Researcher: Which surface of the target does the binder cover?

Modeller: A patch where helix and strand lie side by side on an archaeal DUF2110 family protein, mixing hydrophobic and charged side chains. The binder is a nanobody. All structures here are predicted, and the outcomes are computed from them, not measured.

Researcher: The target sequence is: MTSNQYVAIAWEGSREESLPLQAILRTEGYVFTVEENEDFISIEVQIENESIRQLRDDVDALLVHFSSLED

The starting nanobody is: DVQLVESGGGLVQPGGSLRLSCAYSGSISGILFMDWYRQAPGKERELVAGIFVGGPPSADSTNYADSVKGRFTISRDSAKNTVYLQMNSLKPEDTAVYYCNADKLSDLRMYHYWGQGTQVTVSS

This is the structural model for those sequences.
Amino acid sequence: MTSNQYVAIAWEGSREESLPLQAILRTEGYVFTVEENEDFISIEVQIENESIRQLRDDVDALLVHFSSLED
Amino acid sequence: DVQLVESGGGLVQPGGSLRLSCAYSGSISGILFMDWYRQAPGKERELVAGIFVGGPPSADSTNYADSVKGRFTISRDSAKNTVYLQMNSLKPEDTAVYYCNADKLSDLRMYHYWGQGTQVTVSS
């Protein structure tokens, strides 16, 4: 049986910073969780694929989204 | 920082075999992909083989350049923090400096670490 490969990517920031990220994650169809803490928001994005090439591409694409929000 | 040290290069005749080793140390948590690249004189550096090391060792996924499929095998020994490239049926065209690369995910960025390279020369 071929097992999927997994990467979990964690993000933390303010509520204001998290809103555009959450919108992108929903629009692009990522699987993610949101935890609201008193002082910050924690988001964890799960990326999974059977193909190592596709997994790397999917991670790179998510990181581009994170980088675009810093601009 | 991650440190990568390649070894195992040398001079070999066509049809011969070599095994390259890449030992990694330092802040190795978060390394997801390890690759072998090579660069021949006057050519661009090209991917040779890659391995996903972000999961259990028993389920390593690998990929290869078409030019080396069936001749080269990438593997890892997680207990020794080492990735290997077994090179069989070597050809003069395989002559190059071989570099180990590690891609580490940290702080929402992919960081790339390179070894200094090991020379492989295939000549009669």

Numbering is sequential along each chain, with no antibody scheme. What does Phe52Leu/Arg109Asp do?

Modeller: Binder Phe52, in CDR2, rests against target Gln5, Val7, Ile52 and Leu55, while Arg109, in CDR3, forms a salt bridge with target Glu70. The pair is computed to be unfavorable, and no reliable pose emerges. Aspartate may repel Glu70, though the two mutations cannot be separated here.

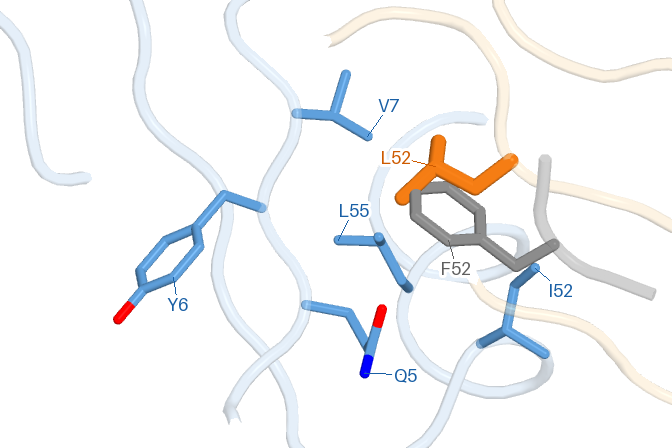
Phe52Leu near target Gln5, Val7, Ile52 and Leu55, with the old side chain gray, the new one orange and target residues blue. Only one of the repeated predictions is pictured each time, with dashes for its possible hydrogen bonds; the discussion ignores those that don't recur across predictions.

Researcher: What about Leu105Tyr/Leu108Asn, in CDR3?

Modeller: Leu105 touches target Ile9 and Leu63, and Leu108 touches target Trp11 and Phe66. This trial is computed to be strongly favorable, and becomes the incumbent, the design that further mutations build on.

Tyr105 contacts target Ile9, Ala10, Leu63 and Phe66 and hydrogen-bonds to the Ala10 backbone. Asn108 stays against Trp11 and hydrogen-bonds to the backbone of target Glu12. Adding polar anchors along the strand plausibly outweighs two losses: binder Ala59's backbone hydrogen bond to target Gln5, and binder Asp103's salt bridge with target Arg56.

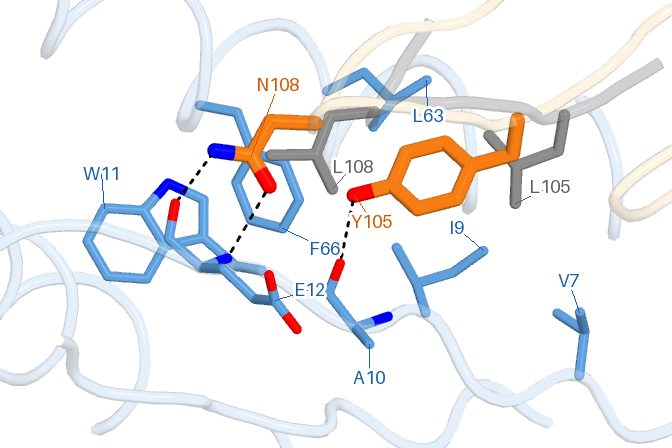
Leu105Tyr/Leu108Asn with target Ile9, Ala10, Trp11, Glu12, Leu63 and Phe66.

Researcher: And Asn108Leu alone?

Modeller: It restores leucine where asparagine meets target Trp11 and the Glu12 backbone. The reversal is computed to be strongly unfavorable, leaving no dependable pose. Asn108 therefore matters in this design, probably because its amide makes a hydrogen bond that leucine's side chain cannot.

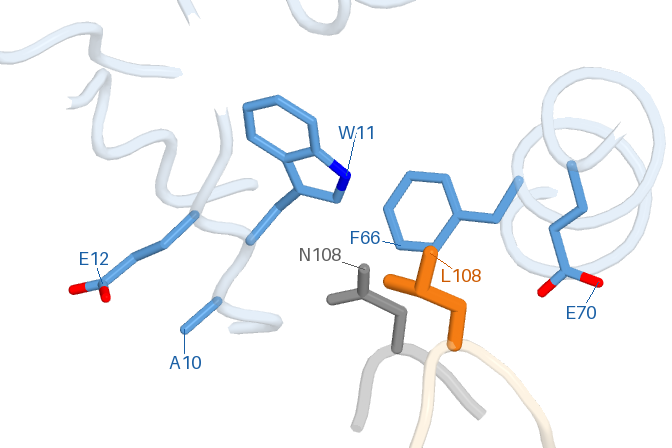
Asn108Leu with target Trp11, Glu12 and Phe66.

Researcher: How does Met34Glu/Tyr105Gly fare?

Modeller: Met34, in CDR1, only grazes target Arg56, while Tyr105 spans target Ile9, Ala10, Leu63 and Phe66. Together the mutations are computed to be strongly unfavorable, and the binder cannot be placed with confidence. Losing the ring is a likely cause, but a charge at position 34, which usually faces the nanobody's core, could also hurt.

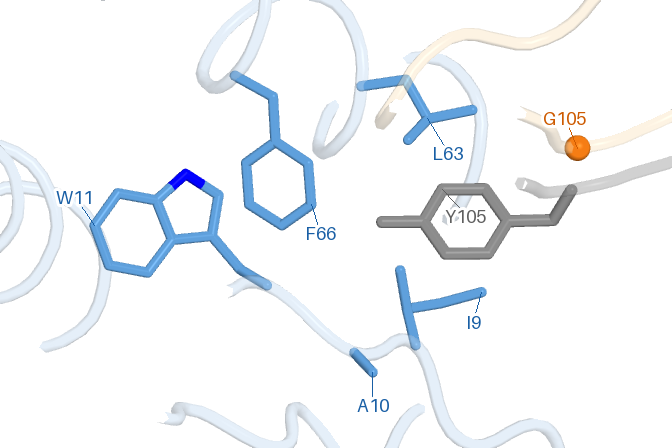
Tyr105Gly with target Ile9, Ala10, Leu63 and Phe66.

Researcher: What happens with Phe52Val/Tyr105His?

Modeller: In the incumbent, Phe52 lies against target Val7, Ile52 and Leu55, and Tyr105 bonds to the target's Ala10 backbone. The result is computed to be strongly unfavorable, with no settled pose. Valine is smaller, and histidine may not reach as far as tyrosine's hydroxyl, so either could be responsible.

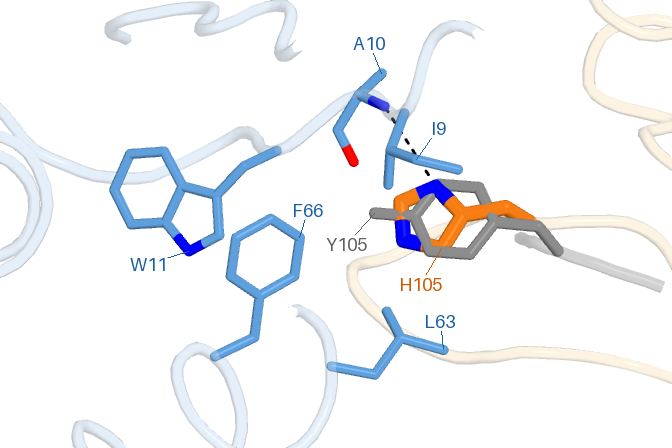
Tyr105His with target Ile9, Ala10, Leu63 and Phe66.

Researcher: And Asp35Trp/Asp103Glu?

Modeller: Both sit by target Arg56: Asp35, in CDR1, forms a salt bridge with it, and Asp103, in CDR3, just brushes it. The combination is computed to be about neutral, so the incumbent stays. Both new side chains lie against Arg56, and Glu103 takes over the salt bridge, though close to the like charge of target Asp60. Gains and losses may cancel.

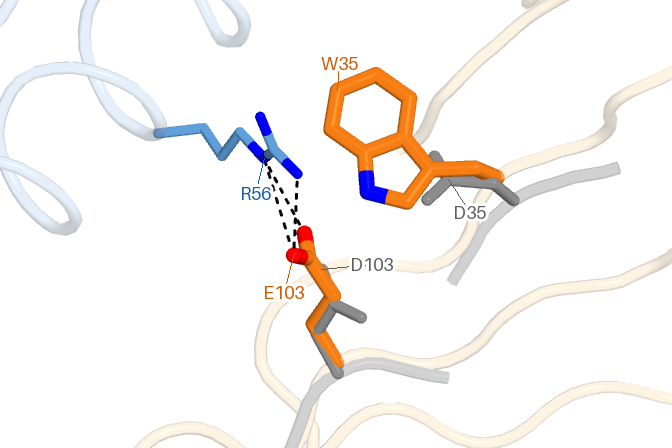
Asp35Trp/Asp103Glu with target Arg56.

Researcher: What does Arg109Tyr do?

Modeller: The incumbent's Arg109 makes only marginal contact with target Glu70. Replacing it is computed to be unfavorable. Tyr109 both touches Glu70 and hydrogen-bonds to it, so the contacts do not explain the result. Perhaps a positive charge helps here even at a distance.

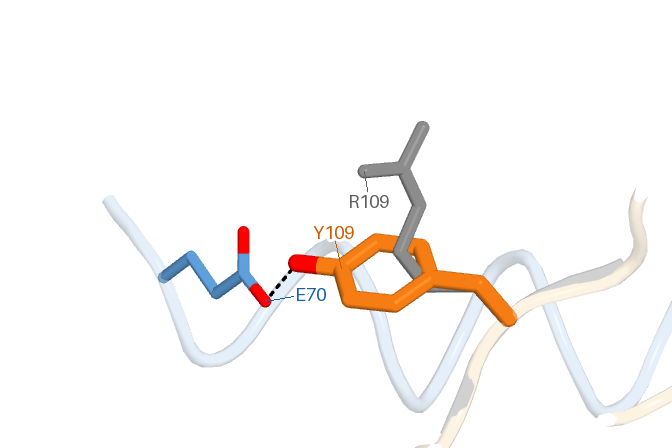
Arg109Tyr with target Glu70.

Researcher: How about Tyr105Leu/Asn108Gly?

Modeller: The old residues hydrogen-bond to the target backbone at Ala10 and Glu12 and cover nearby hydrophobic side chains. This pair is computed to be strongly unfavorable and yields no trustworthy pose. Neither replacement has a side chain able to make those bonds, which may release CDR3 from the strand.

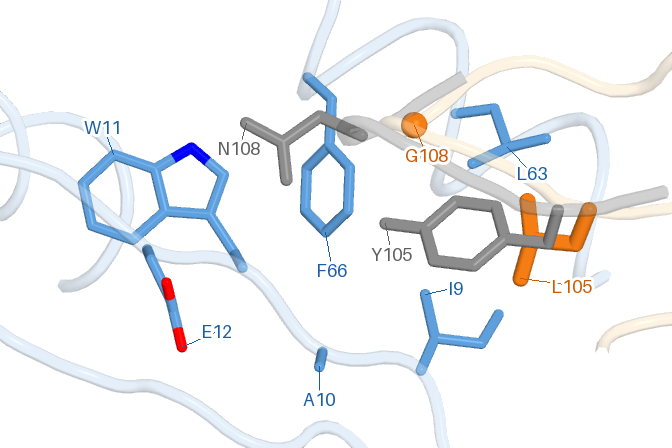
Tyr105Leu/Asn108Gly with target Ile9, Ala10, Trp11 and Glu12.

Researcher: And Phe33Leu/Tyr105Asp?

Modeller: Phe33, in CDR1, leans on target Ile52 and Arg56, and Tyr105 on target Ile9, Ala10, Leu63 and Phe66. Changing both is computed to be strongly unfavorable, and the pose is uncertain. A short, charged aspartate probably suits that hydrophobic patch poorly, although losing the Phe33 ring may contribute.

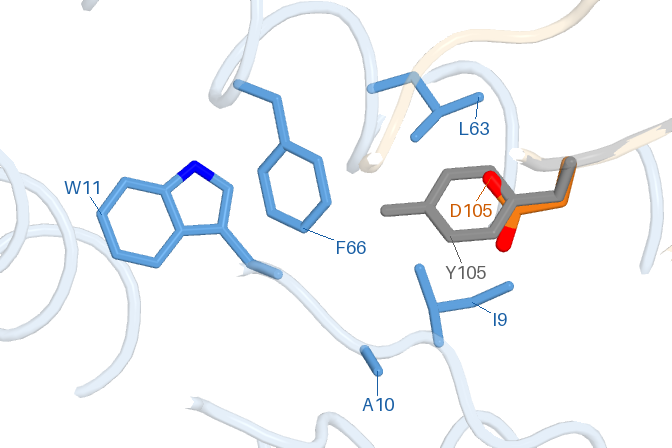
Tyr105Asp, laid onto the earlier design's pose, with target Ile9, Ala10, Leu63 and Phe66.

Researcher: What comes of Phe33Ala/Asn108Val?

Modeller: Phe33 covers target Ile52 and Arg56, while Asn108 meets target Trp11 and Glu12. The trial is computed to be strongly unfavorable, without a reliable complex. Alanine offers little packing surface, and valine, like leucine, lacks a hydrogen-bonding side chain. Both losses could count.

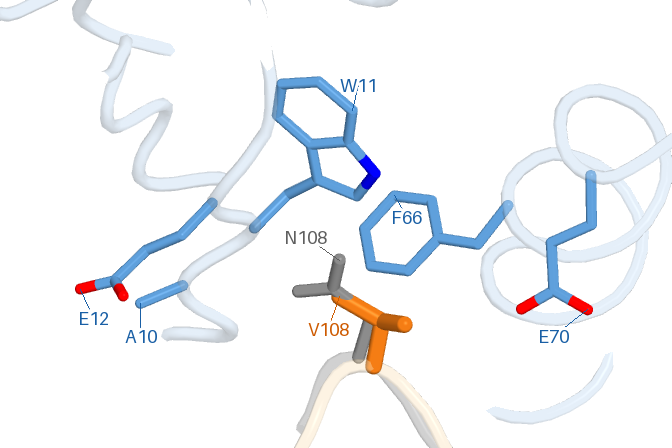
Asn108Val, laid onto the earlier design's pose, with target Trp11, Glu12 and Phe66.

Researcher: What about Asp35Tyr?

Modeller: Asp35 pairs with target Arg56. This single mutation is computed to be strongly unfavorable. Tyr35 hardly reaches the arginine, and binder Asp103 picks up a salt bridge to it. The lost acid probably matters, yet tryptophan is tolerated here alongside Glu103, perhaps because that pair compensates by packing against Arg56.

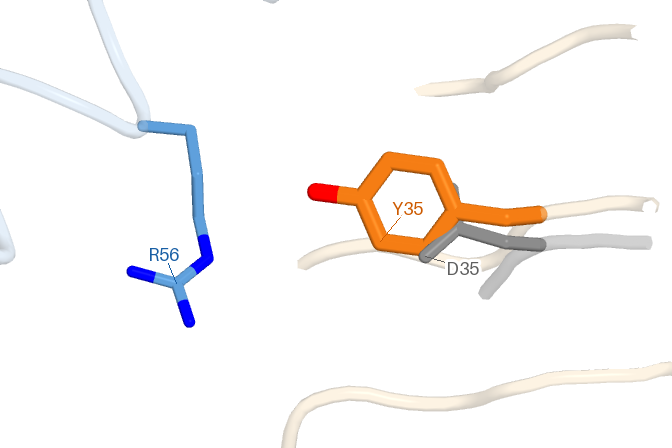
Asp35Tyr with target Arg56.

Researcher: And Asp35Arg/Phe52Tyr?

Modeller: Asp35 holds that same salt bridge, and Phe52 contacts target Val7, Ile52 and Leu55. The outcome is computed to be strongly unfavorable, with no clear placement of the binder. Arginine would be expected to repel target Arg56, and the added hydroxyl may fit poorly among hydrophobic neighbors.

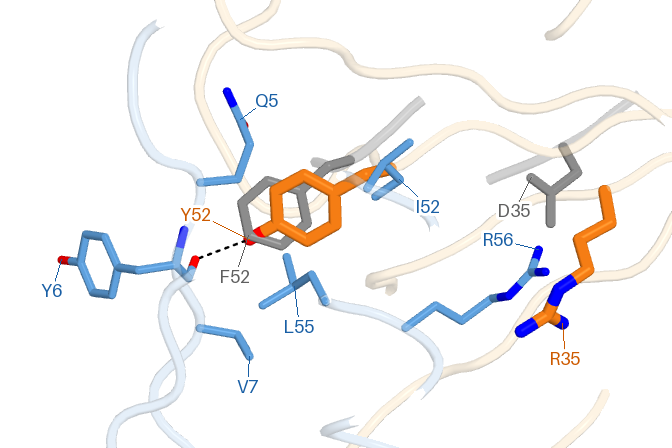
Asp35Arg/Phe52Tyr with target Val7, Ile52, Leu55 and Arg56.

Researcher: How does Phe52Leu/Gly55Gln fare?

Modeller: Both are in CDR2, where Phe52 touches target Val7, Ile52 and Leu55 and Gly55 has no lasting target contact. The pair is computed to be favorable and joins the incumbent. Leu52 keeps target Ile52 and Leu55 but not Val7, Gln55 finds no consistent partner, and binder Asp103 gains a salt bridge with target Arg56.

That bridge may help, but neither mutation can take sole credit. Since leucine is acceptable here, Arg109Asp looks the likelier problem in the first trial.

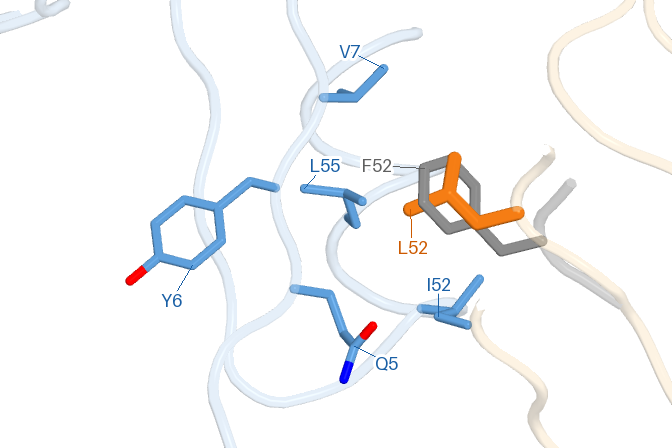
Phe52Leu with target Val7, Ile52 and Leu55.

Researcher: What does Phe33Trp/Asp35Glu do?

Modeller: Phe33 rests on target Ile52 and Arg56, and Asp35 pairs with that arginine. Enlarging both is computed to be unfavorable. Glu35 retains the salt bridge, and Trp33 adds target Val7, Leu55 and Val59. Binder Leu52 and Asn63 also gain contacts, while binder Leu32 loses target Val7. Crowding is possible, but the contacts offer no clear explanation.

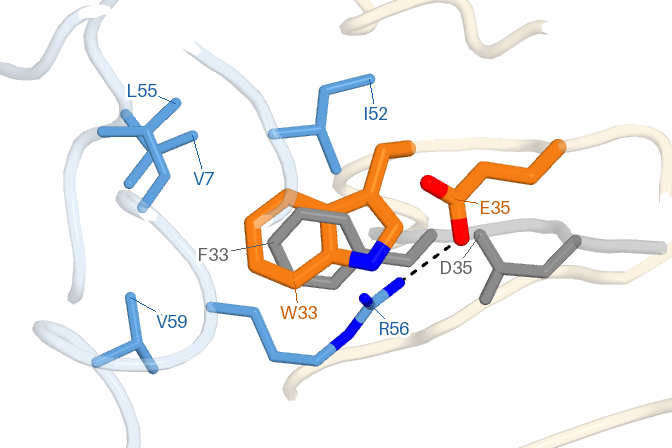
Phe33Trp/Asp35Glu with target Val7, Ile52, Leu55, Arg56 and Val59.

Researcher: And Tyr105Leu/Asn108Leu?

Modeller: Tyr105 now touches target Ile9, Ala10 and Leu63, Asn108 touches target Trp11, and both bond to the target backbone. Returning to the starting leucines is computed to be strongly unfavorable, and no dependable pose remains. This again suggests that hydrophobic contact alone cannot replace those hydrogen bonds.

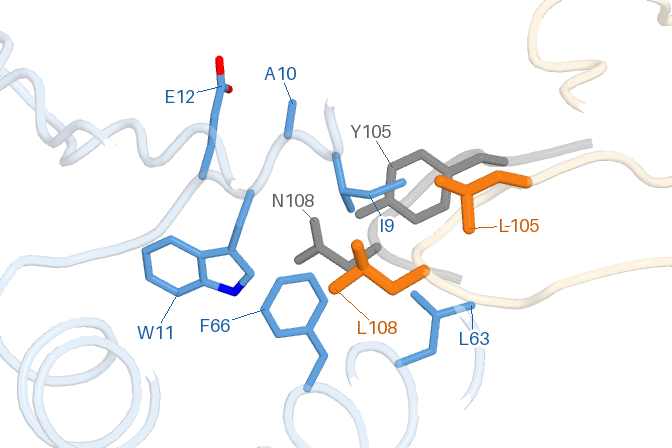
Tyr105Leu/Asn108Leu with target Ile9, Ala10, Trp11, Glu12 and Leu63.

Researcher: What about Gly50Thr?

Modeller: Gly50, in CDR2, makes no persistent contact with the target. The mutation is computed to be favorable and is carried forward. Thr50 only skims target Ile52 and Arg56, too little to explain the gain. It may fill a small gap or steady its own strand.

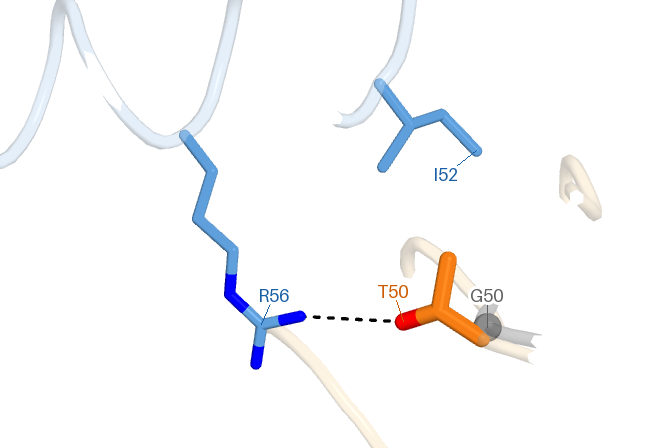
Gly50Thr with target Ile52 and Arg56.

Researcher: Which design is best overall?

Modeller: The one carrying Gly50Thr/Phe52Leu/Gly55Gln/Leu105Tyr/Leu108Asn. Relative to the start it is computed to be strongly favorable, with a confidently predicted interface. Its sequence is: DVQLVESGGGLVQPGGSLRLSCAYSGSISGILFMDWYRQAPGKERELVATILVGQPPSADSTNYADSVKGRFTISRDSAKNTVYLQMNSLKPEDTAVYYCNADKYSDNRMYHYWGQGTQVTVSS

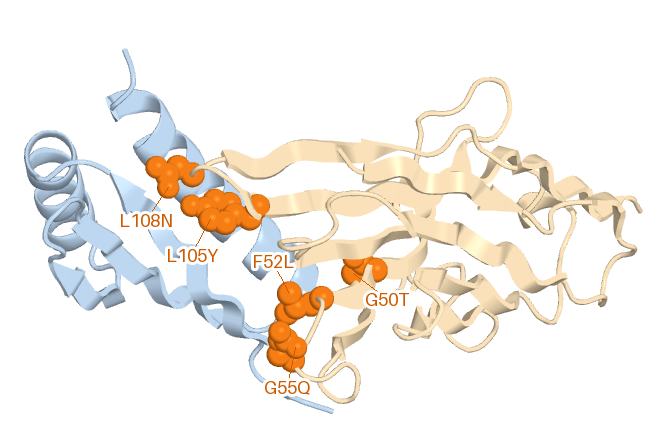
The final complex, with the target pale blue, the binder pale orange and side chains that differ from the start as orange spheres.

Researcher: So what does this target want from a binder?

Modeller: The predictions favor CDR3 side chains that both pack and hydrogen-bond to the target backbone: Tyr105 against target Ile9, Ala10 and Leu63, and Asn108 against target Trp11 and Glu12. Only Asn108 is tested alone, but every trial that removes either fares much worse.

They also favor acids at binder positions 35 and 103 around target Arg56, and arginine at 109 near target Glu70. Around target Ile52, the preferred binder has hydrophobic Phe33 and Leu52, the latter arriving with Gln55, plus a small threonine at 50.

They argue against leucine at 108, shorter side chains at 105, giving up the charge at 35 or 109 without compensation, and enlarging 33 and 35 together, even though that adds contacts.